# Side-chain swaps in a nanobody against a bacterial four helix bundle protein

The target is a bacterial four helix bundle protein: MKEESIIQKKSFAFAIEIYHLSKQLVAKKQFSIADQILRSGTSIGANVEEGHGGHSLKEFSLRISTAYKEAGETRYWLKLLMATGSLSEDQAGKLRTLSLEP

The starting nanobody, numbered sequentially like the target, was: QVQLVESGGGSVQAGGSLRLSCAASGSTSNIFIQGWFRQAPGKEREGVAALLIMGDFTYYADSVKGRFTVSLDNAKNTVYLQMNSLKPEDTALYYCAAMVMVEDGSADFLELTYWGQGTQVTVSA

Predicted structure:
């Protein structure tokens, strides 16, 4: 059994926090942004897992680059939520600690 | 503006070991994945191993799994390829390559931005 990588652990923990944030946004009837951030935020970990299981260097590279692209999009949504008062500093800090960064 | 300098190639007998080094210099902040390719005479170039610079996430070709290990020394900006239990089939010119993030994740990601000059590994029976 191989130990999970740091990126696998962080991206899964990130997805969990995004899931909770998405539910908060839905409760406040912010449906469109909730859907957008849930898709991009959970896609990070999904692509990391696909890269881990890939059979070629091409597939590995594609999946990991896609995960980082999704992380960038998610970071944009989080910035928007902060600026509009829909995200607490505590949640933002926790998500930043877990996010993929170059 | 990234320079890659390889070292550590040479000749060994089957069953032997070699460690390749790839030192990166210049504008290295955008390097996303650093990896090793090889090309034997008359064969297509193949990806051997790669490492995500910001983590411990690695890739290995099936033909080298369990025998080769890729690792990073952040203090030296150097990626290593430890090659154990070498076989004559491993004889090739080994290239270090650095990949930068492509915004849309296109197949051009596998068109590596920066390459080393290559180092020869020869494994005799």
């Amino acid at each position: 059994m191989k130990e999970e990588s740091i990126i696998q652990k962080k991206s899964f923990a990130f997805a969990i926090e995004i899931y909770h944030l998405s539910k908060q946004l839905v409760a406040k009837k912010q449906f469109s942004i909730a859907d957008q951030i849930l898709r991009s935020g959970t896609s990070i970990g999904a692509n990391v897992e696909e890269g881990h299981g890939g059979h070629s260097l091409k597939e590995f590279s594609l999946r990991i680059s896609t995960a980082y692209k999704e992380a960038g999009e998610t970071r944009y949504w989080l910035k928007l939520l902060m600026a509009t008062g829909s995200l607490s500093e505590d949640q933002a800090g926790k998500l930043r600690t877990l996010s993929l960064e170059p | 503006q990234v320079q890659l300098v390889e070292s550590g190639g040479g000749s060994v007998q089957a069953g032997g070991s070699l460690r390749l080094s790839c030192a990166a210099s210049g504008s290295t902040s955008n390097i996303f994945i650093q990896g090793w390719f090889r090309q034997a005479p008359g064969k297509e170039r193949e990806g051997v191993a790669a490492l995500l610079i910001m983590g411990d996430f690695t890739y290995y070709a099936d033909s080298v799994k369990g025998r080769f290990t890729v690792s990073l020394d952040n203090a030296k900006n150097t990626v290593y390829l430890q090659m154990n239990s070498l076989k004559p089939e491993d004889t090739a010119l080994y290239y270090c390559a650095a990949m930068v993030m492509v915004e849309d994740g296109s197949a051009d990601f596998l068109e590596l931005t920066y390459w080393g000059q290559g180092t020869q590994v020869t494994v005799s029976a």

Every structure and binding effect described here was predicted by computer, not measured.

## Trial 1: F57->L and F109->K

Binder F57, in CDR2, lay against the target's I7, Q8, V48, G51, H52, F60 and I64, while F109, in CDR3, touched target S61. With both swaps, the complex was predicted to form about as readily as with the starting baseline, which stayed.

Leucine kept the target's H52, F60 and I64, and lysine found no lasting partner. Neither aromatic ring appeared essential.

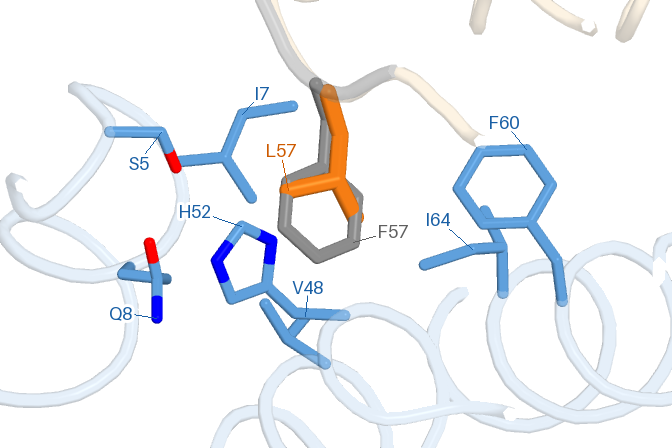
F57->L beside target H52, F60 and I64, with the old side chain gray, the new one orange and target residues blue. Dashes in these pictures mark polar contacts in a single prediction; some don't hold up in repeat predictions, and the text doesn't count them.

## Trial 2: D56->R

Binder D56, in CDR2, rested on target S5 and hydrogen-bonded to the backbone of target I6. Predicted affinity following D56->R turned out far lower.

The variant could not be placed reliably. A carboxylate can accept a hydrogen bond from a backbone NH, a role that the long, positive arginine side chain probably could not fill.

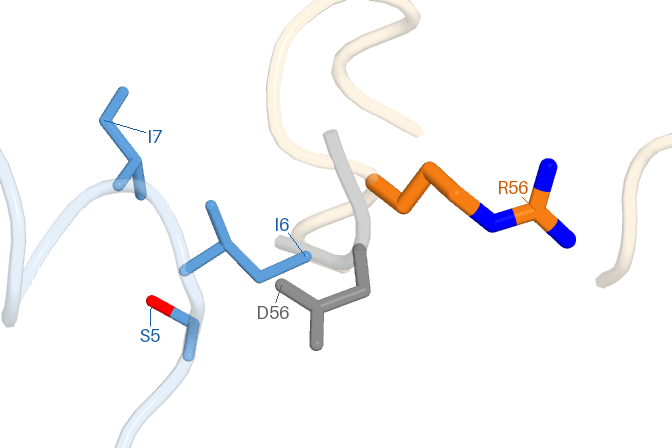
D56->R laid onto the earlier pose, near target S5, I6 and I7.

## Trial 3: F109->W and L110->F

In CDR3, binder F109 touched target S61, and binder L110 touched target K58. The double variant's computed binding was roughly at parity with the baseline, and it was not kept.

Tryptophan reached target P102, while the new phenylalanine made no persistent contact. Extra aromatic bulk here seemed to offer little.

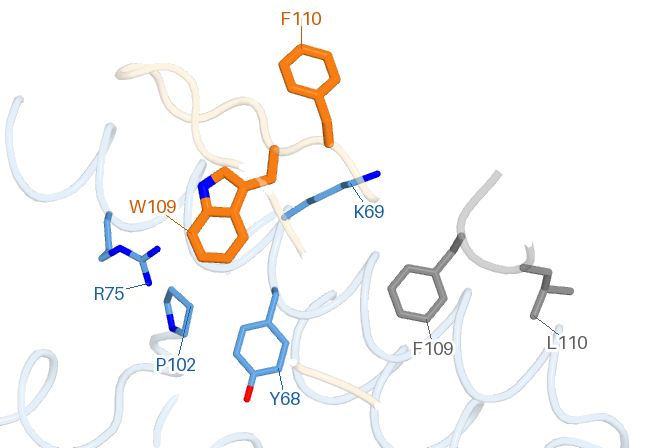
F109->W and L110->F near target Y68, K69, R75 and P102, with the old binder laid onto the new pose.

## Trial 4: F32->W, M99->V and F109->Q

Binder F32, in CDR1, sat on the target's I64, S65 and Y68. In CDR3, M99 grazed target S61 and F109 leaned on it. So edited, the binder was expected to bind far less strongly.

No dependable pose emerged. Tryptophan may have been too large to fit against the helix, but the loss could not be assigned to any one swap.

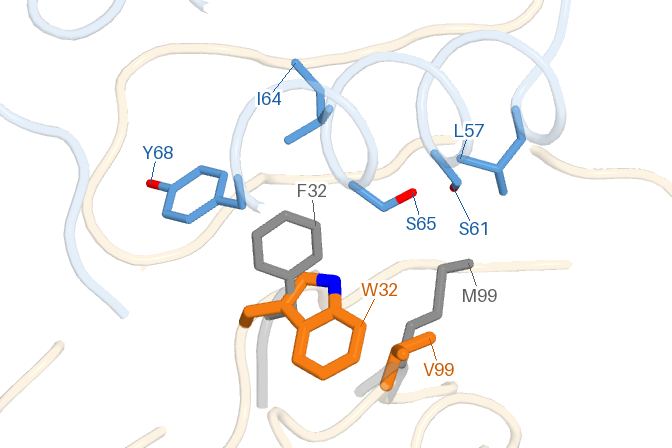
F32->W and M99->V laid onto the earlier pose, near target S61, I64, S65 and Y68.

## Trial 5: F57->R and A107->I

Binder F57 covered the largely nonpolar patch around target V48, F60 and I64, whereas A107, in CDR3, had no regular partner. After these swaps, the complex was predicted to form far less readily.

Its arrangement was uncertain. Since leucine had been tolerated at binder position 57, burying a charge there was a plausible cause, though A107->I may have contributed.

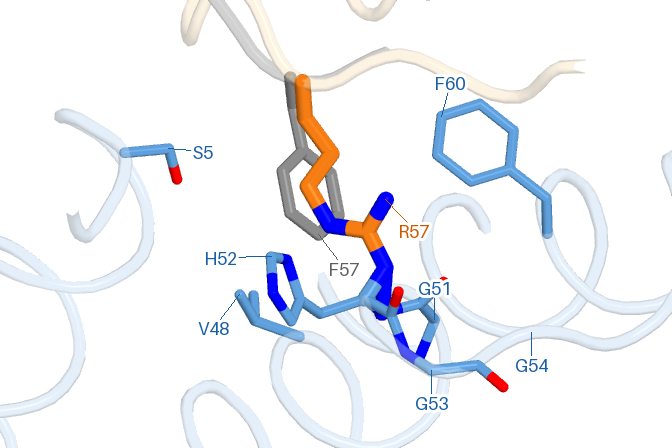
F57->R near target V48, G51, H52 and F60.

## Trial 6: D56->S

This trial returned to binder D56, which met target S5 and bonded to the target's I6 backbone. Modelled affinity following D56->S came out lower.

Again the pose was unreliable. Serine can hydrogen-bond, but it is shorter and uncharged. Together with the arginine result, this suggested that aspartate's particular reach and charge mattered.

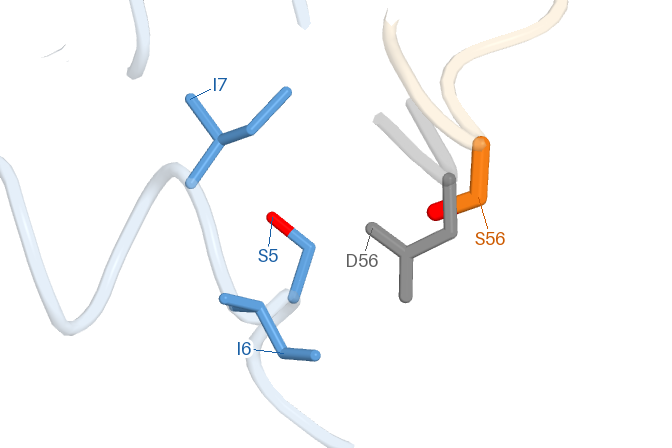
D56->S near target S5, I6 and I7.

## Trial 7: L112->F

Binder L112, in CDR3, had no consistent contact with the target. For the L112->F variant, predicted binding showed a gain, and it became the baseline.

Phenylalanine settled against target L57. Elsewhere, binder F57 picked up target S5, and binder L110 met target L62. The larger ring probably bridged a gap to nonpolar surface that leucine could not reach.

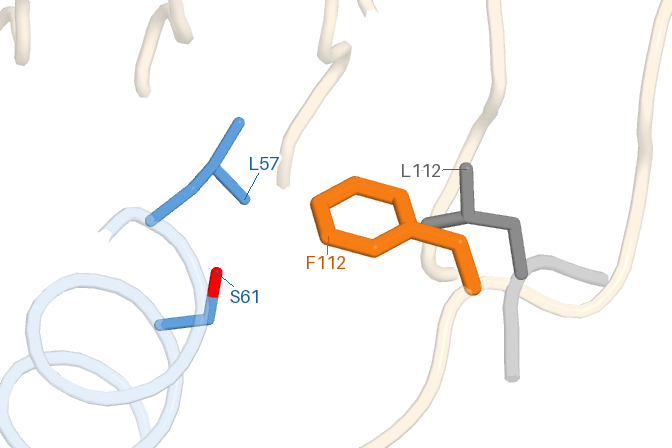
L112->F near target L57 and S61.

## Trial 8: L52->T

Binder L52, in CDR2, nestled against target I64 and Y68. With threonine there, the binder was predicted to bind less strongly, so the baseline stood.

Threonine only brushed those residues. Binder D56 gained a hydrogen bond to target Y68 amid other shifts, but binder I33 and A50 lost target F60. A polar hydroxyl likely suited this hydrophobic spot poorly.

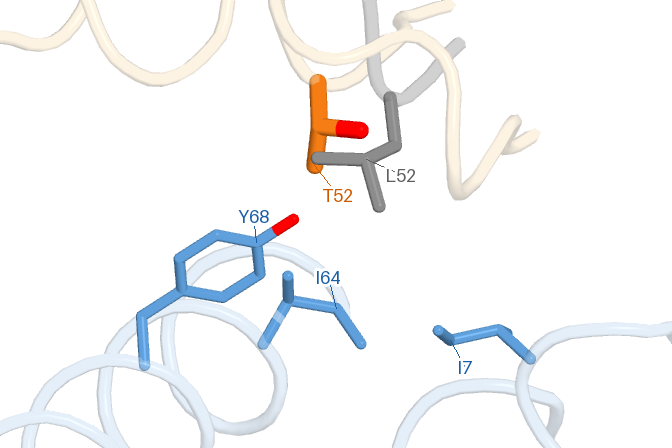
L52->T near target I7, I64 and Y68.

## Trial 9: F109->L

In the baseline, binder F109 only skimmed target S65. With F109->L, the complex was expected to form about as readily, and the swap was dropped.

Leucine held no contact with the target, which suggested that the ring had been contributing little in this pose.

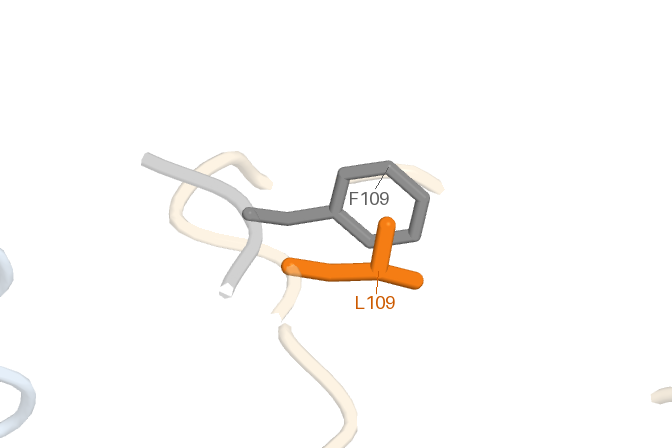
F109->L, with no target residue close enough to draw.

## Trial 10: F112->V

Binder F112 rested on target L57. Computed affinity following F112->V turned out lower, and phenylalanine stayed.

Valine lost the contact. Binder E111 gained a hydrogen bond to target S61, but binder L52, M101 and L110 parted from target I64, P102 and L62, respectively. Like the original leucine, valine was apparently too short to reach.

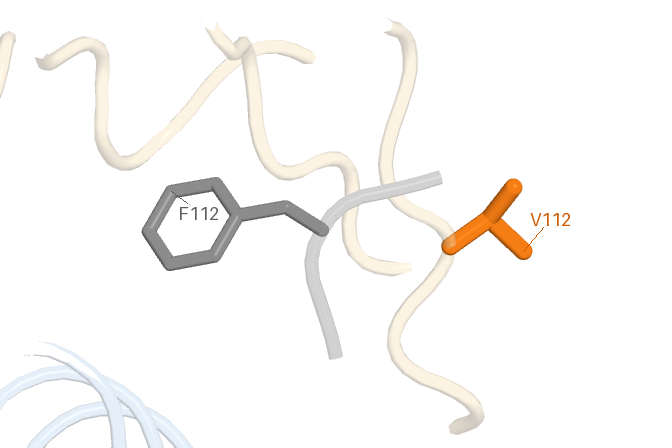
F112->V, with the old binder laid onto the new pose and no target residue close enough to draw.

## Trial 11: D104->Y and G105->S

Neither binder D104 nor G105, both in CDR3, engaged the target steadily. The variant's predicted binding was about level with the baseline, which remained.

Tyrosine found no partner, and serine just grazed target K69. This stretch of the loop probably lay too far out to matter much.

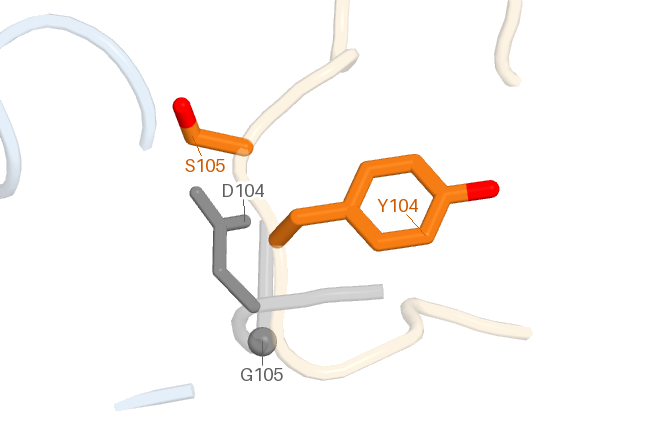
D104->Y and G105->S, with the old binder laid onto the new pose and no target residue close enough to draw.

## Trial 12: F32->L, L52->V and L110->G

Binder F32 touched target I64, S65 and Y68, binder L52 touched target I64 and Y68, and binder L110 touched target L62. With all three replaced, the binder was predicted to bind more strongly, and all were carried forward.

Leucine kept the partners of F32. Valine, similar in shape to threonine but nonpolar, met target F60 and I64. Glycine's backbone hydrogen-bonded to target S61 and S65. Binder F109 gained target L62 and T66, and binder F112 gained target S61, although binder M101 left target P102. Removing a side chain may have let CDR3 approach the helix, but no swap was tested alone.

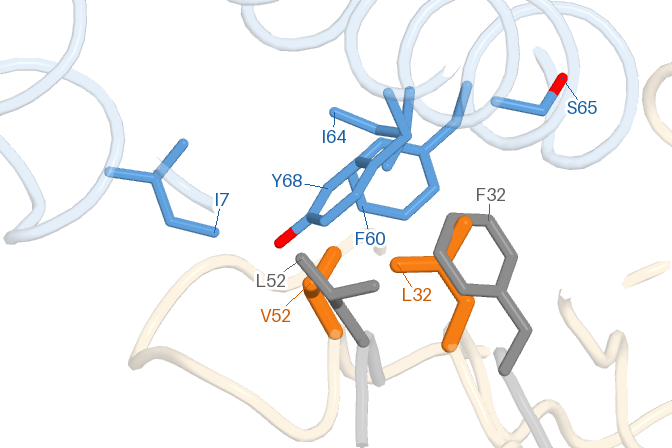
F32->L and L52->V near target F60, I64, S65 and Y68.

## Trial 13: F57->L and F109->R

Binder F57 still spanned the patch around target H52, F60 and I64, while binder F109 now lay on target L62, T66 and K69. After these swaps, the modelled complex formed more readily, giving a new baseline.

Leucine retained target H52, F60 and I64, and arginine only brushed target K58 and L62. Binder A107 gained a backbone hydrogen bond to target S65, and binder D108 formed a salt bridge with target K69. The benefit may have come from this resettling of CDR3. Trial 1 had also included F57->L without a gain, but both the companion swap and the baseline differed.

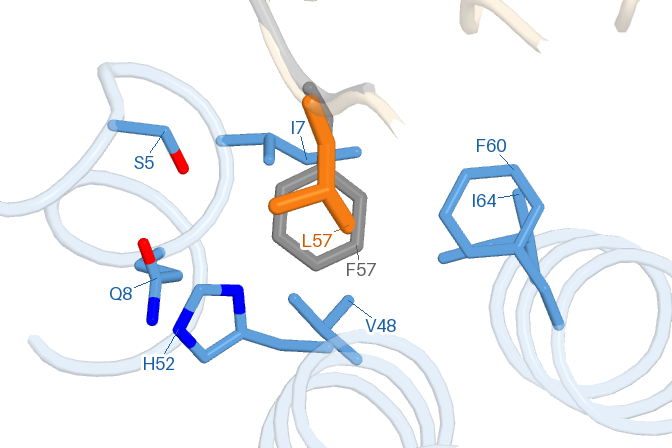
F57->L near target H52, F60 and I64.

## Trial 14: I33->H and Y59->L

Binder I33, in CDR1, contacted target F60, S61 and I64. Binder Y59, in CDR2, lay along target S56, L57 and F60 and hydrogen-bonded to the backbone of target L57. Predicted affinity following the pair was far lower.

No trustworthy pose was found. Histidine brought polarity to a hydrophobic contact, and leucine lacked tyrosine's ring and hydroxyl. Either change could have been responsible.

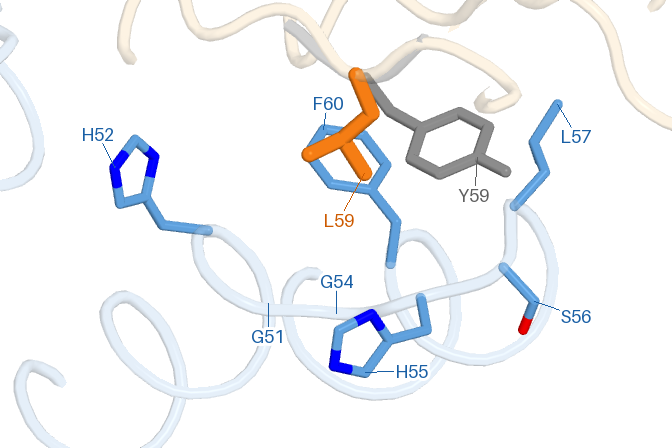
Y59->L laid onto the earlier pose, near target S56, L57 and F60.

## Trial 15: L57->P and G110->L

The binder's L57 touched target H52, F60 and I64, and the backbone of binder G110 bonded to target S61. The variant's computed binding showed a large loss relative to the baseline.

Proline met target S5, I7, H52 and F60 but lost I64. Leucine touched target L62 in place of glycine's hydrogen bond, and the links from binder A107 and D108 to target S65 and K69 disappeared. The restored side chain may have pushed CDR3 away, and proline may have strained CDR2.

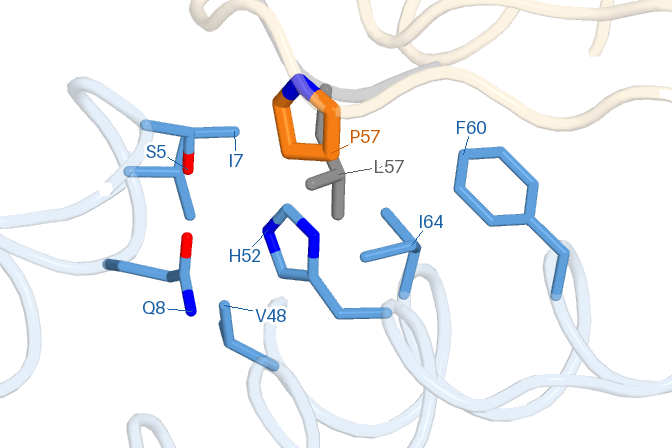
Binder L57->P near target S5, I7, H52, F60 and I64.

## Trial 16: M99->L

Binder M99 leaned on target S61. With leucine instead, the binder was expected to bind about as strongly, and the baseline was retained.

Leucine lightly touched target S61 and S65, and binder D56 gained a hydrogen bond to the target's I7 backbone. These similarly sized nonpolar side chains seemed interchangeable here.

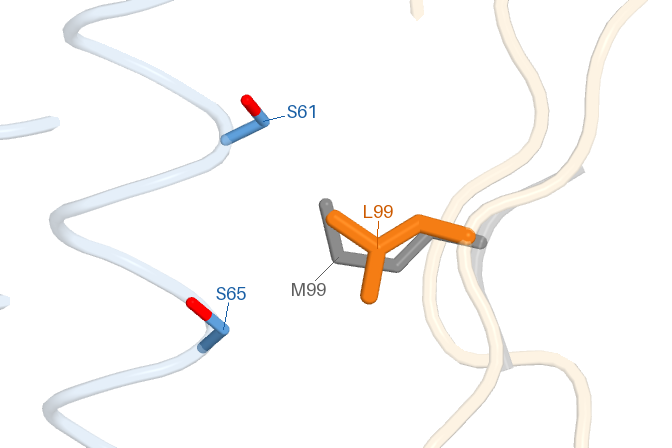
M99->L near target S61 and S65.

## The final design and the target's preferences

The best design came from trial 13 and carried F32->L, L52->V, F57->L, F109->R, L110->G and L112->F. It was predicted to bind far better than the start, with moderate confidence in the modelled interface.

Its sequence was: QVQLVESGGGSVQAGGSLRLSCAASGSTSNILIQGWFRQAPGKEREGVAALVIMGDLTYYADSVKGRFTVSLDNAKNTVYLQMNSLKPEDTALYYCAAMVMVEDGSADRGEFTYWGQGTQVTVSA

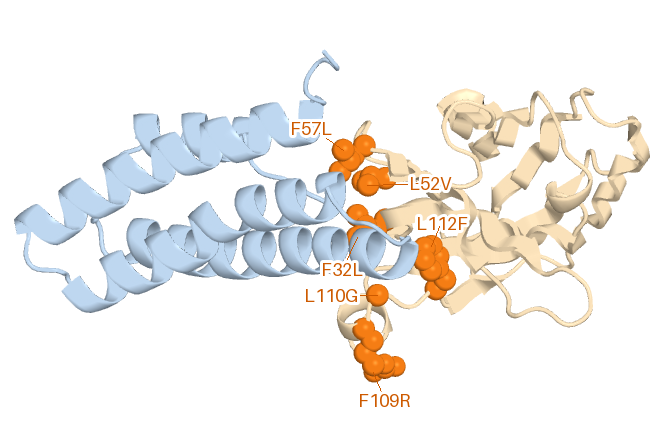
The final complex, with the target pale blue, the binder pale orange and side chains that differ from the start as orange spheres.

The predictions favored nonpolar cover for the target's L57, F60, I64 and Y68. Binder L32, I33, V52 and L57 supplied moderately sized aliphatic side chains, while F37, A50, Y59 and F112 gathered around target L57. The clearest single-swap evidence favored a large ring at binder position 112 and aspartate at 56, where it bonded to the target's I6 backbone.

With less certainty, the predictions favored keeping binder Y59 and using glycine at 110, with CDR3 backbone bonds to target S61 and S65 and a salt bridge from binder D108 to target K69. Binder positions 104, 105 and 109 tolerated variety.

The predictions argued against replacing binder D56, shortening F112 or putting threonine at 52. Tryptophan at 32, histidine at 33, arginine or proline at 57, leucine at 59 and a return to leucine at 110 also looked worth avoiding, although each was tested only alongside other swaps.